A binder at this site on the DUF3630 family protein from Hymenobacter has to meet mixed chemistry. Arginines sit close to aspartates, so a charge that suits one residue may repel its neighbour, while the surrounding loops present aromatic rings to cover and backbone groups to hydrogen-bond.

The target sequence is: MQIDFIEPWAAVGGEQASIEEELRRELSSDNALYGINLRALGRRVDCDDVLFETLSENVNFRLALVHLTWSGMAELRLWPSTKLFANTEEFVTQMLMDAQGYNS

The starting binder is an antibody Fv: VH: EVQLQQSGVELVRAGSSVKMSCKASGYTLTDSGMNWVKQRPGQGLEWIGYNVPSYGFIAYNEKFKGKTTLTVDKSSSTAYMQLRSLTSEDSAVYFCARREPMSRSSGDKYWGQGTTLTVSS VL: DIQMTQIPSSLSASLGDRVSISCRASQDIDFKLNWYQQKPDGTIKLLIYFTDHLHSGVPSRFSGSGSGTDYSLTISNLEQEDIATYFCQQYSSYLKTFGGGTKLEIK

Computed backbone of the complex, before any changes:
Amino acid sequence: MQIDFIEPWAAVGGEQASIEEELRRELSSDNALYGINLRALGRRVDCDDVLFETLSENVNFRLALVHLTWSGMAELRLWPSTKLFANTEEFVTQMLMDAQGYNS
Amino acid sequence: EVQLQQSGVELVRAGSSVKMSCKASGYTLTDSGMNWVKQRPGQGLEWIGYNVPSYGFIAYNEKFKGKTTLTVDKSSSTAYMQLRSLTSEDSAVYFCARREPMSRSSGDKYWGQGTTLTVSS
Amino acid sequence: DIQMTQIPSSLSASLGDRVSISCRASQDIDFKLNWYQQKPDGTIKLLIYFTDHLHSGVPSRFSGSGSGTDYSLTISNLEQEDIATYFCQQYSSYLKTFGGGTKLEIK
């Protein structure tokens, strides 16, 4: 899957594995993403929001936006905070909202 | 350990420009963005903008767009803020601050000591 | 712009007291709120990130809470070193905005 990210979003690079490992540490069995195979695609450079793609075909979403805390451990509530998208167009709407006010 | 060392006190005339610096140690500035914050005497904090050279991202608070230019010298790990057309409204302490991405902190963990700017008529 | 209304602007309390500081955002900020401490010498430090996560080395007598538009910082068991001005900051939008600050004094 390819997404043309715009500020403040950028494609993940060498940090992809570290981001994916942290997600696994933060998920508890109560989280909707628990046990789902996910790949990091992009992140906001101004906060710890990360966009993941599901690699599983047996789920009803294609993308998940997650706010990581980098606590290194399972979060006590239904955190990390997540938003699920059925497709790329739903995320693009969110990305355009996040980009509001950026004007280089 | 990361430290941000800001340039010293500036006393300048109205109508001129000033360029202040924020030198980072322990990190290259291209790894994360540098935020700039204004604090007028006895008042709160106001975000000016940030520069993230590794992504080519520069963002300004609309209030500061014609006033401010943010730049980075990667070779010296120094961020700069230039203020132009100075008025007494620009008299303030200016901080640089940066986030440590992918860490146990999503806020600005590192703060410079501040640069005091006094603009005289 | 997301406006942050911080209350009170100043507050005086005794050692050992429990105090709370309120921040209200003009719109939902989805827990994306930090708290900073500015000491009398001007030094600024991060206390709490993402509403209620303590930054490393911050004493457990500091706590944060809130959701939506309403957030608070609580300082229990006040100590002399807590004399400072406290600021909330939202980072939901690119345009980061701070509350007006709360100056805490110990009587």

All structures and binding outcomes here are computed, and none is measured. Binder residues carry HC (heavy chain) or LC (light chain), and residues without a prefix belong to the target. Numbering runs sequentially along each chain instead of following an antibody scheme. Each variant is made from, and compared with, the baseline, meaning the best design so far.

The first variant combines HC Ile58Thr, LC Phe50Gly and LC Tyr94Asp. HC Ile58 only grazes Glu7, LC Phe50 rests against His67, Thr69 and Trp79, and LC Tyr94 covers Gln100 to Tyr102 while hydrogen-bonding to the Gly101 backbone. Computed binding goes down sharply. No reliable pose emerges, and although losing the aromatic surfaces is a plausible cost, this variant cannot assign the blame.

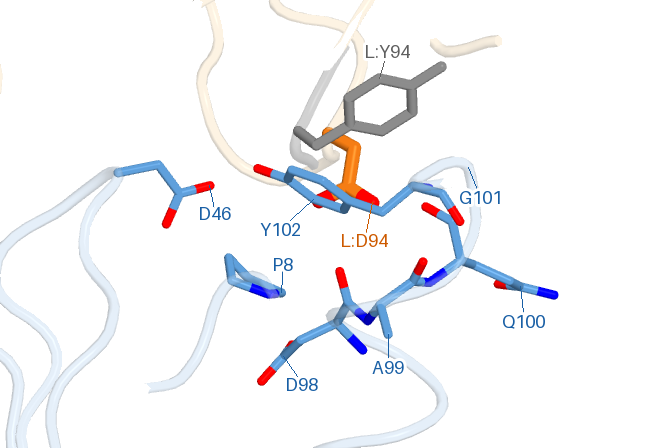
LC Tyr94Asp is laid onto the baseline pose near Gln100, Gly101 and Tyr102, with the old side chain gray, the new one orange and target residues blue. Dashes in these pictures mark polar contacts in a single prediction; a bond that most other predictions lack is treated as absent in the text.

HC Phe57Leu, LC Phe50Leu and LC Tyr94Phe come next. HC Phe57 in CDR-H2 lies across Glu7, Pro8, Trp9 and Val45, while the LC rings meet the Trp79 and Tyr102 patches. The set is predicted to destabilize the complex greatly. The binder cannot be placed with confidence, perhaps because ring packing and a hydrogen-bonding hydroxyl are removed together.

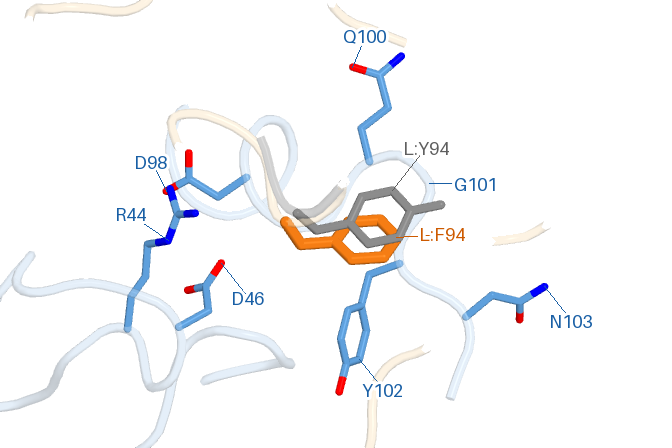
LC Tyr94Phe is shown with Gln100, Gly101 and Tyr102.

Another variant carries HC Tyr50Lys, HC Arg104Leu and LC Ser93Asp. HC Tyr50 contacts Asp46 and Tyr102, HC Arg104 skims Thr69 to Ser71, and LC Ser93 has no lasting partner. The modelled interaction gets much weaker, leaving no dependable pose. Trading a packed ring for a flexible, charged lysine is one possible cause.

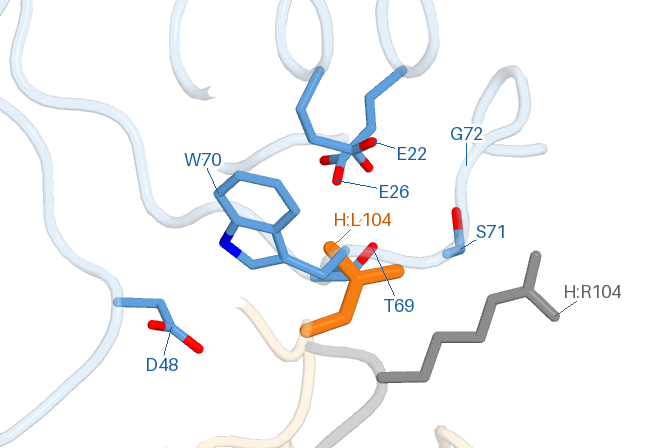
HC Arg104Leu is overlaid on the baseline pose beside Thr69, Trp70 and Ser71.

LC Lys32Gln and LC Tyr91Arg both alter residues that lean on His67. LC Lys32 also forms a salt bridge with Asp49, close to the like charge of Arg44, and LC Tyr91 touches Cys47 and hydrogen-bonds to His67. This pair is expected to hurt badly. No convincing pose remains, but the chemistry suggests a reason: glutamine gives up the salt bridge, and arginine replaces a fitted ring with a charge near Arg44.

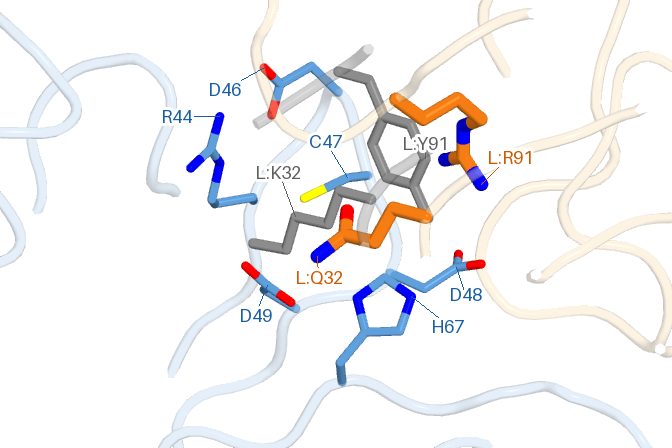
LC Lys32Gln and LC Tyr91Arg appear with Arg44, Cys47, Asp49 and His67.

HC Ser106Ile and LC Asp52Glu change peripheral residues that brush Asp48 and Trp79, respectively. Computed binding goes down. The longer glutamate reaches a salt bridge with Arg77 and lies against Trp79, while the isoleucine only skirts Asp48 and Trp70. Elsewhere, HC Phe57 loses Trp9 and HC Arg99 loses its packing against Cys47, so gains at the rim may come at the expense of the central fit.

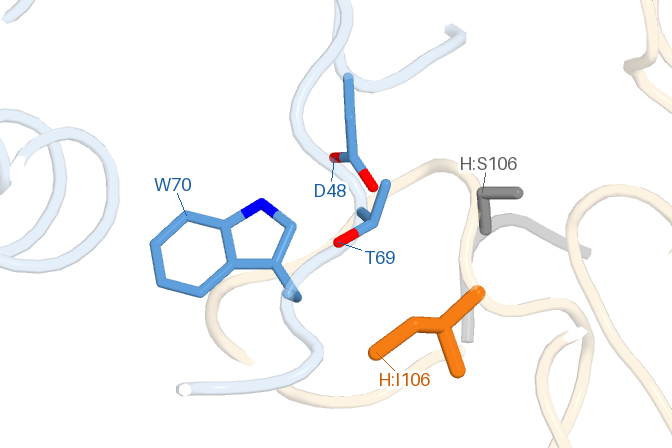
HC Ser106Ile is shown near Asp48, Thr69 and Trp70.

HC Arg99Glu is paired with LC Asp30Tyr. HC Arg99 in CDR-H3 sits near Arg43, forms a salt bridge with Asp48, hydrogen-bonds to the Val45 backbone and lies along Asp46 and Cys47. LC Asp30 hardly reaches Ser81. The modelled interaction becomes far weaker, with no settled pose. The charge reversal is the likelier cause, since it points a carboxylate at an acidic loop.

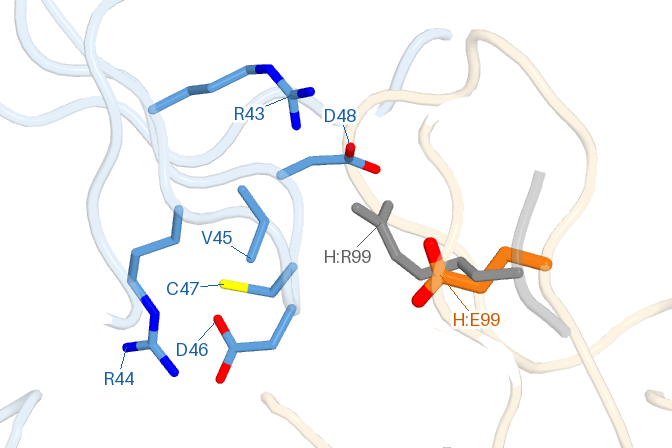
HC Arg99Glu is laid onto the baseline pose alongside the stretch from Arg43 to Asp48.

HC Ile58Thr is then made alone, at the CDR-H2 position that just grazes Glu7. It is predicted to destabilize the complex severely, and no trustworthy pose is found. Target contacts do not explain this. A nonpolar side chain here may support the loop that carries HC Phe57, and this mutation could by itself account for the first variant's result.

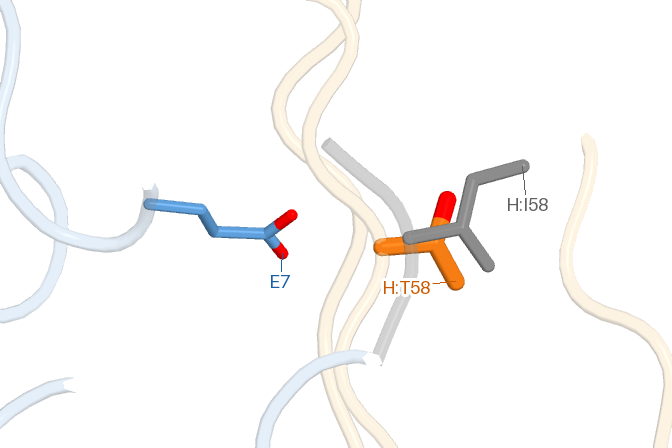
HC Ile58Thr is shown with Glu7.

HC Ile58Val changes the same residue near Glu7, together with LC Phe50Leu at the ring facing His67, Thr69 and Trp79. Computed binding stays about level, and the baseline is kept. Leucine holds the same partners as phenylalanine, and valine still grazes Glu7. Valine resembles threonine in shape, which suggests that polarity is the difficulty with HC Thr58.

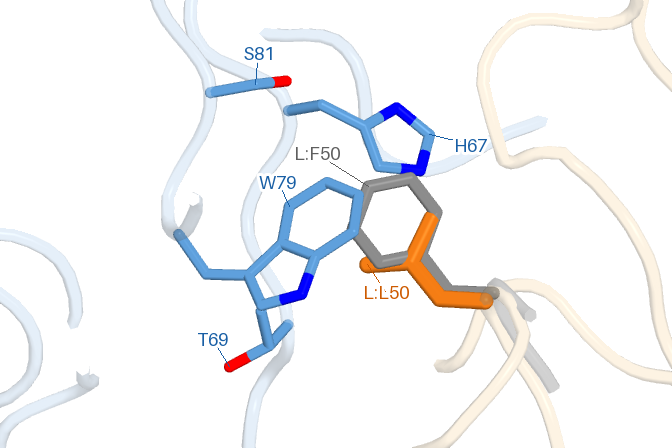
LC Phe50Leu appears with His67, Thr69 and Trp79.

HC Tyr50Phe, HC Tyr55Leu and LC Tyr94Phe each remove a hydroxyl. HC Tyr50 touches Asp46 and Tyr102, HC Tyr55 covers Ala10 and Val45 and hydrogen-bonds to Arg43, and LC Tyr94 spans Gln100 to Tyr102, bonding to the Gly101 backbone. The modelled interaction probably gets weaker. The new residues retain only Asp46, Val45 and Tyr102, respectively, so lost hydrogen bonds and thinner packing may be responsible.

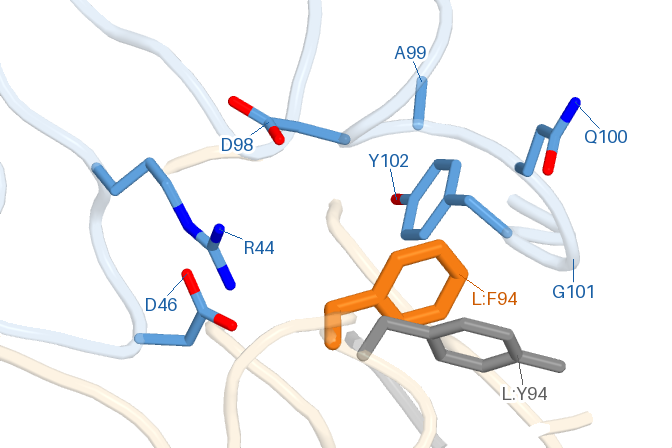
LC Tyr94Phe is drawn beside Asp46 and the stretch from Asp98 to Tyr102.

The next variant brings HC Arg104Pro, LC Phe50His and LC Ser92Asn. HC Arg104 skims Thr69 to Ser71, LC Phe50 meets His67, Thr69 and Trp79, and LC Ser92 scarcely reaches Arg44. Together they are predicted to stabilize the complex, and all three enter the baseline. Proline settles against Trp70, histidine keeps His67 and Trp79, and LC Asn92 makes a backbone hydrogen bond to Arg44, as does LC Tyr91. A stiffer CDR-H3 and a better seated CDR-L3 are plausible reasons, though no single mutation can be credited.

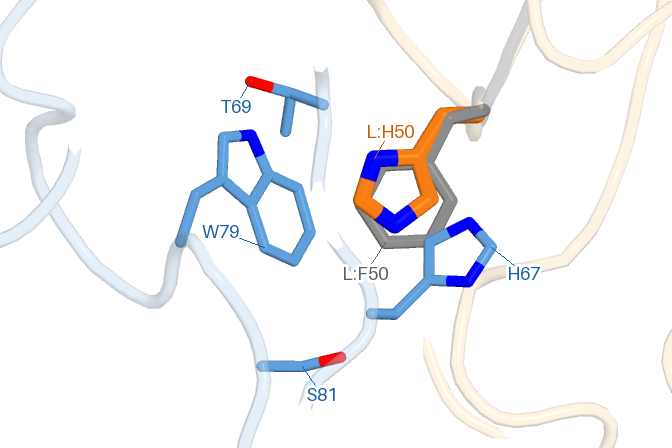
LC Phe50His is shown with His67, Thr69, Trp79 and Ser81.

HC Pro101Leu changes a CDR-H3 residue in faint contact with Arg43 and Asp48. Computed binding goes up, and the mutation is carried forward. HC Leu101 makes a backbone hydrogen bond to Arg43, so the benefit may come from freeing the main chain from proline's ring. Contacts also shift elsewhere: HC Val52 meets Val45, HC Tyr55 moves its hydrogen bond from Arg43 to Glu15, and HC Ile58 gains a backbone bond to Tyr102, while HC Arg99 lets go of Asp46.

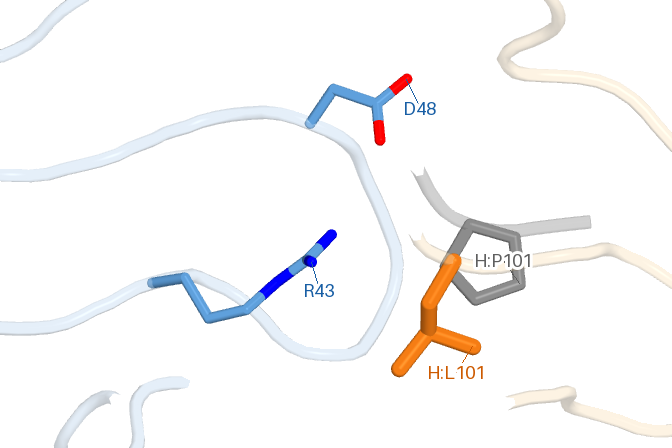
HC Pro101Leu appears with Arg43 and Asp48.

LC Tyr49His alters a framework residue that, in this baseline, only brushes Thr69. The modelled interaction is essentially unchanged, and the tyrosine stays. Histidine touches Thr69 just as lightly, which probably leaves little to gain or lose between these rings.

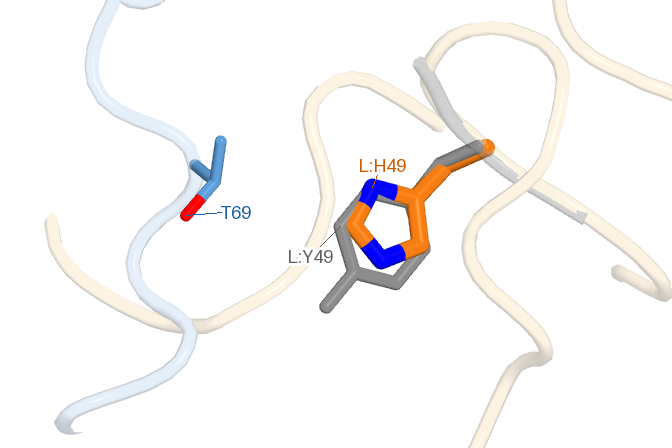
LC Tyr49His is shown beside Thr69.

HC Tyr50Arg comes with LC His53Ile. HC Tyr50 now hydrogen-bonds to the Val45 backbone and rests on Asp46, while LC His53 lies against Thr69. The pair is expected to hurt. Both replacements keep that packing, but the bond to Val45 disappears, and HC Val52, HC Tyr55 and HC Phe57 lose their contacts with Val45, Glu15 and Tyr102, respectively. This pattern suggests an unsettled CDR-H2, although neither mutation is tested alone.

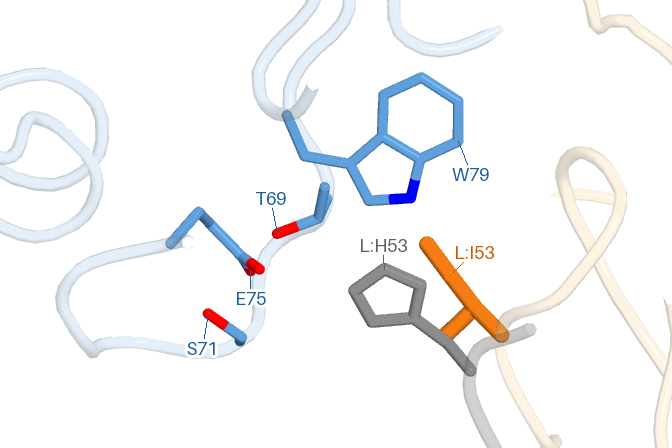
LC His53Ile is drawn with Thr69, Ser71, Glu75 and Trp79.

LC Phe31Gly and LC Tyr94Trp remove one ring and enlarge another. LC Phe31 leans on Trp79, and LC Tyr94 contacts Asp46 and Tyr102 and bonds to the backbone of Gly101 and Tyr102. The modelled interaction gets stronger, and both mutations join the baseline. Tryptophan covers Gly101 and Tyr102 and hydrogen-bonds to the Gln100 backbone, while glycine hardly reaches Trp79. HC Tyr50 gains a bond to Tyr102, and HC Phe57 leaves Tyr102 and picks up Trp9 and Ala10. The indole may suit this loop better, but the glycine could also contribute by letting the binder reseat.

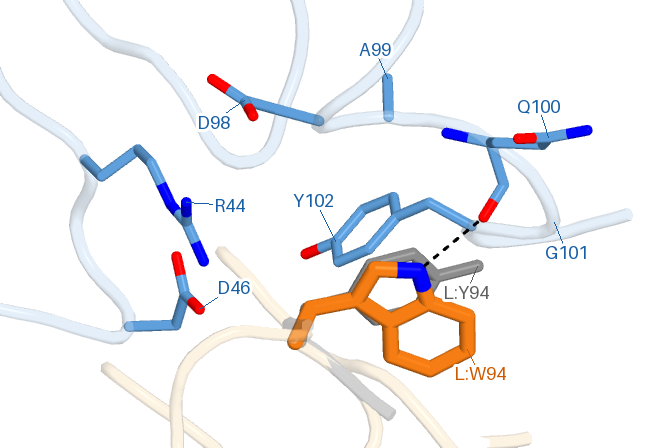
LC Tyr94Trp is shown with Asp46, Gln100, Gly101 and Tyr102.

HC Val52Glu, HC Tyr55His and HC Ser103Asp are made together. HC Val52 touches Val45, HC Tyr55 covers Ala10, Arg43 and Val45 and bonds to Glu15, and HC Ser103 grazes Trp70. Computed binding goes down steeply. Glutamate scarcely meets Val45, histidine keeps only Val45, and aspartate remains marginal at Trp70. The likely costs are reduced nonpolar packing and added negative charge facing an already acidic surface.

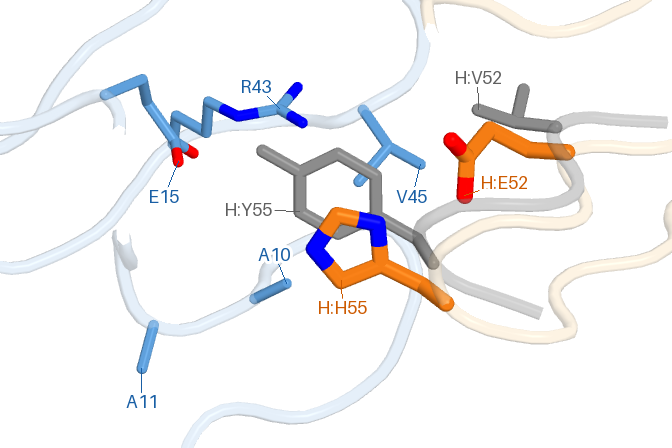
HC Tyr55His and HC Val52Glu appear with Ala10, Glu15, Arg43 and Val45.

LC Tyr49Gln is combined with LC Asn92Pro. LC Tyr49 lightly touches Thr69 and Ser71, and LC Asn92 makes its backbone hydrogen bond to Arg44. The variant is predicted to destabilize the complex greatly. Glutamine finds no stable contact, proline loses the Arg44 bond, and HC Arg99 loses its bond to the Val45 backbone. Proline may distort CDR-L3, though its effect is not separated from the glutamine's.

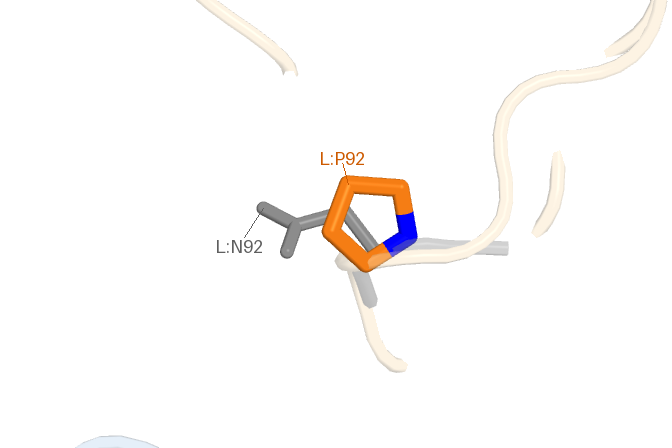
LC Asn92Pro is shown with no target residue close enough to be drawn.

The best design overall carries HC Pro101Leu, HC Arg104Pro, LC Phe31Gly, LC Phe50His, LC Ser92Asn and LC Tyr94Trp. Its computed binding is far stronger than that of the starting Fv, and its interface is predicted with confidence.

Its sequence is: VH: EVQLQQSGVELVRAGSSVKMSCKASGYTLTDSGMNWVKQRPGQGLEWIGYNVPSYGFIAYNEKFKGKTTLTVDKSSSTAYMQLRSLTSEDSAVYFCARRELMSPSSGDKYWGQGTTLTVSS VL: DIQMTQIPSSLSASLGDRVSISCRASQDIDGKLNWYQQKPDGTIKLLIYHTDHLHSGVPSRFSGSGSGTDYSLTISNLEQEDIATYFCQQYNSWLKTFGGGTKLEIK

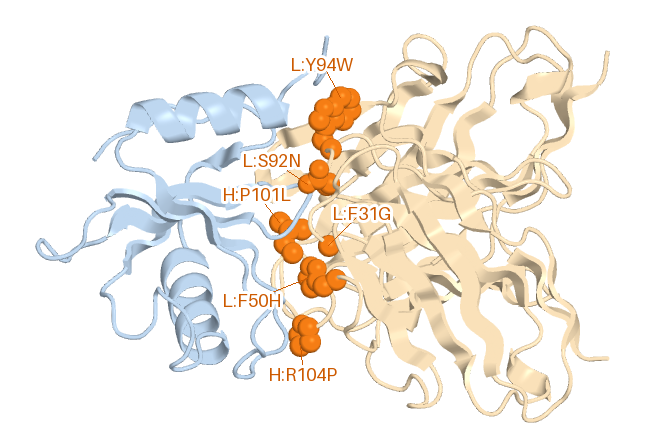
The whole final complex shows the target in pale blue and the binder in pale orange, with side chains that differ from the start as orange spheres.

At the charged centre of this target, the predictions favor positive side chains paired with the aspartates: HC Arg99 with Asp48, LC Lys32 with Asp49 and LC Lys96 with Asp46. For the neighbouring arginines, they favor backbone hydrogen bonds, seen on introducing HC Leu101 and LC Asn92. Around that centre they favor rings, often ones that also hydrogen-bond. HC Tyr55 and HC Phe57 join HC Val52 around Val45, HC Tyr50 and LC Trp94 meet Tyr102, and LC Tyr91, LC His50 and LC His53 cover the His67, Thr69 and Trp79 patch. Leucine also appears tolerated at LC position 50, and the ring at LC position 31 appears dispensable.

The clearest change to avoid is threonine at HC position 58, where the predictions favor isoleucine or valine despite minimal target contact. Evidence from combined mutations also argues against reversing the charge of HC Arg99, placing charges at HC positions 50 and 52 or LC position 91, and shrinking the CDR-H2 rings. Proline depends on its setting: it belongs to the best design at HC position 104, but is disfavored at HC position 101 and probably LC position 92, where the modelled backbone can otherwise bond to a target arginine.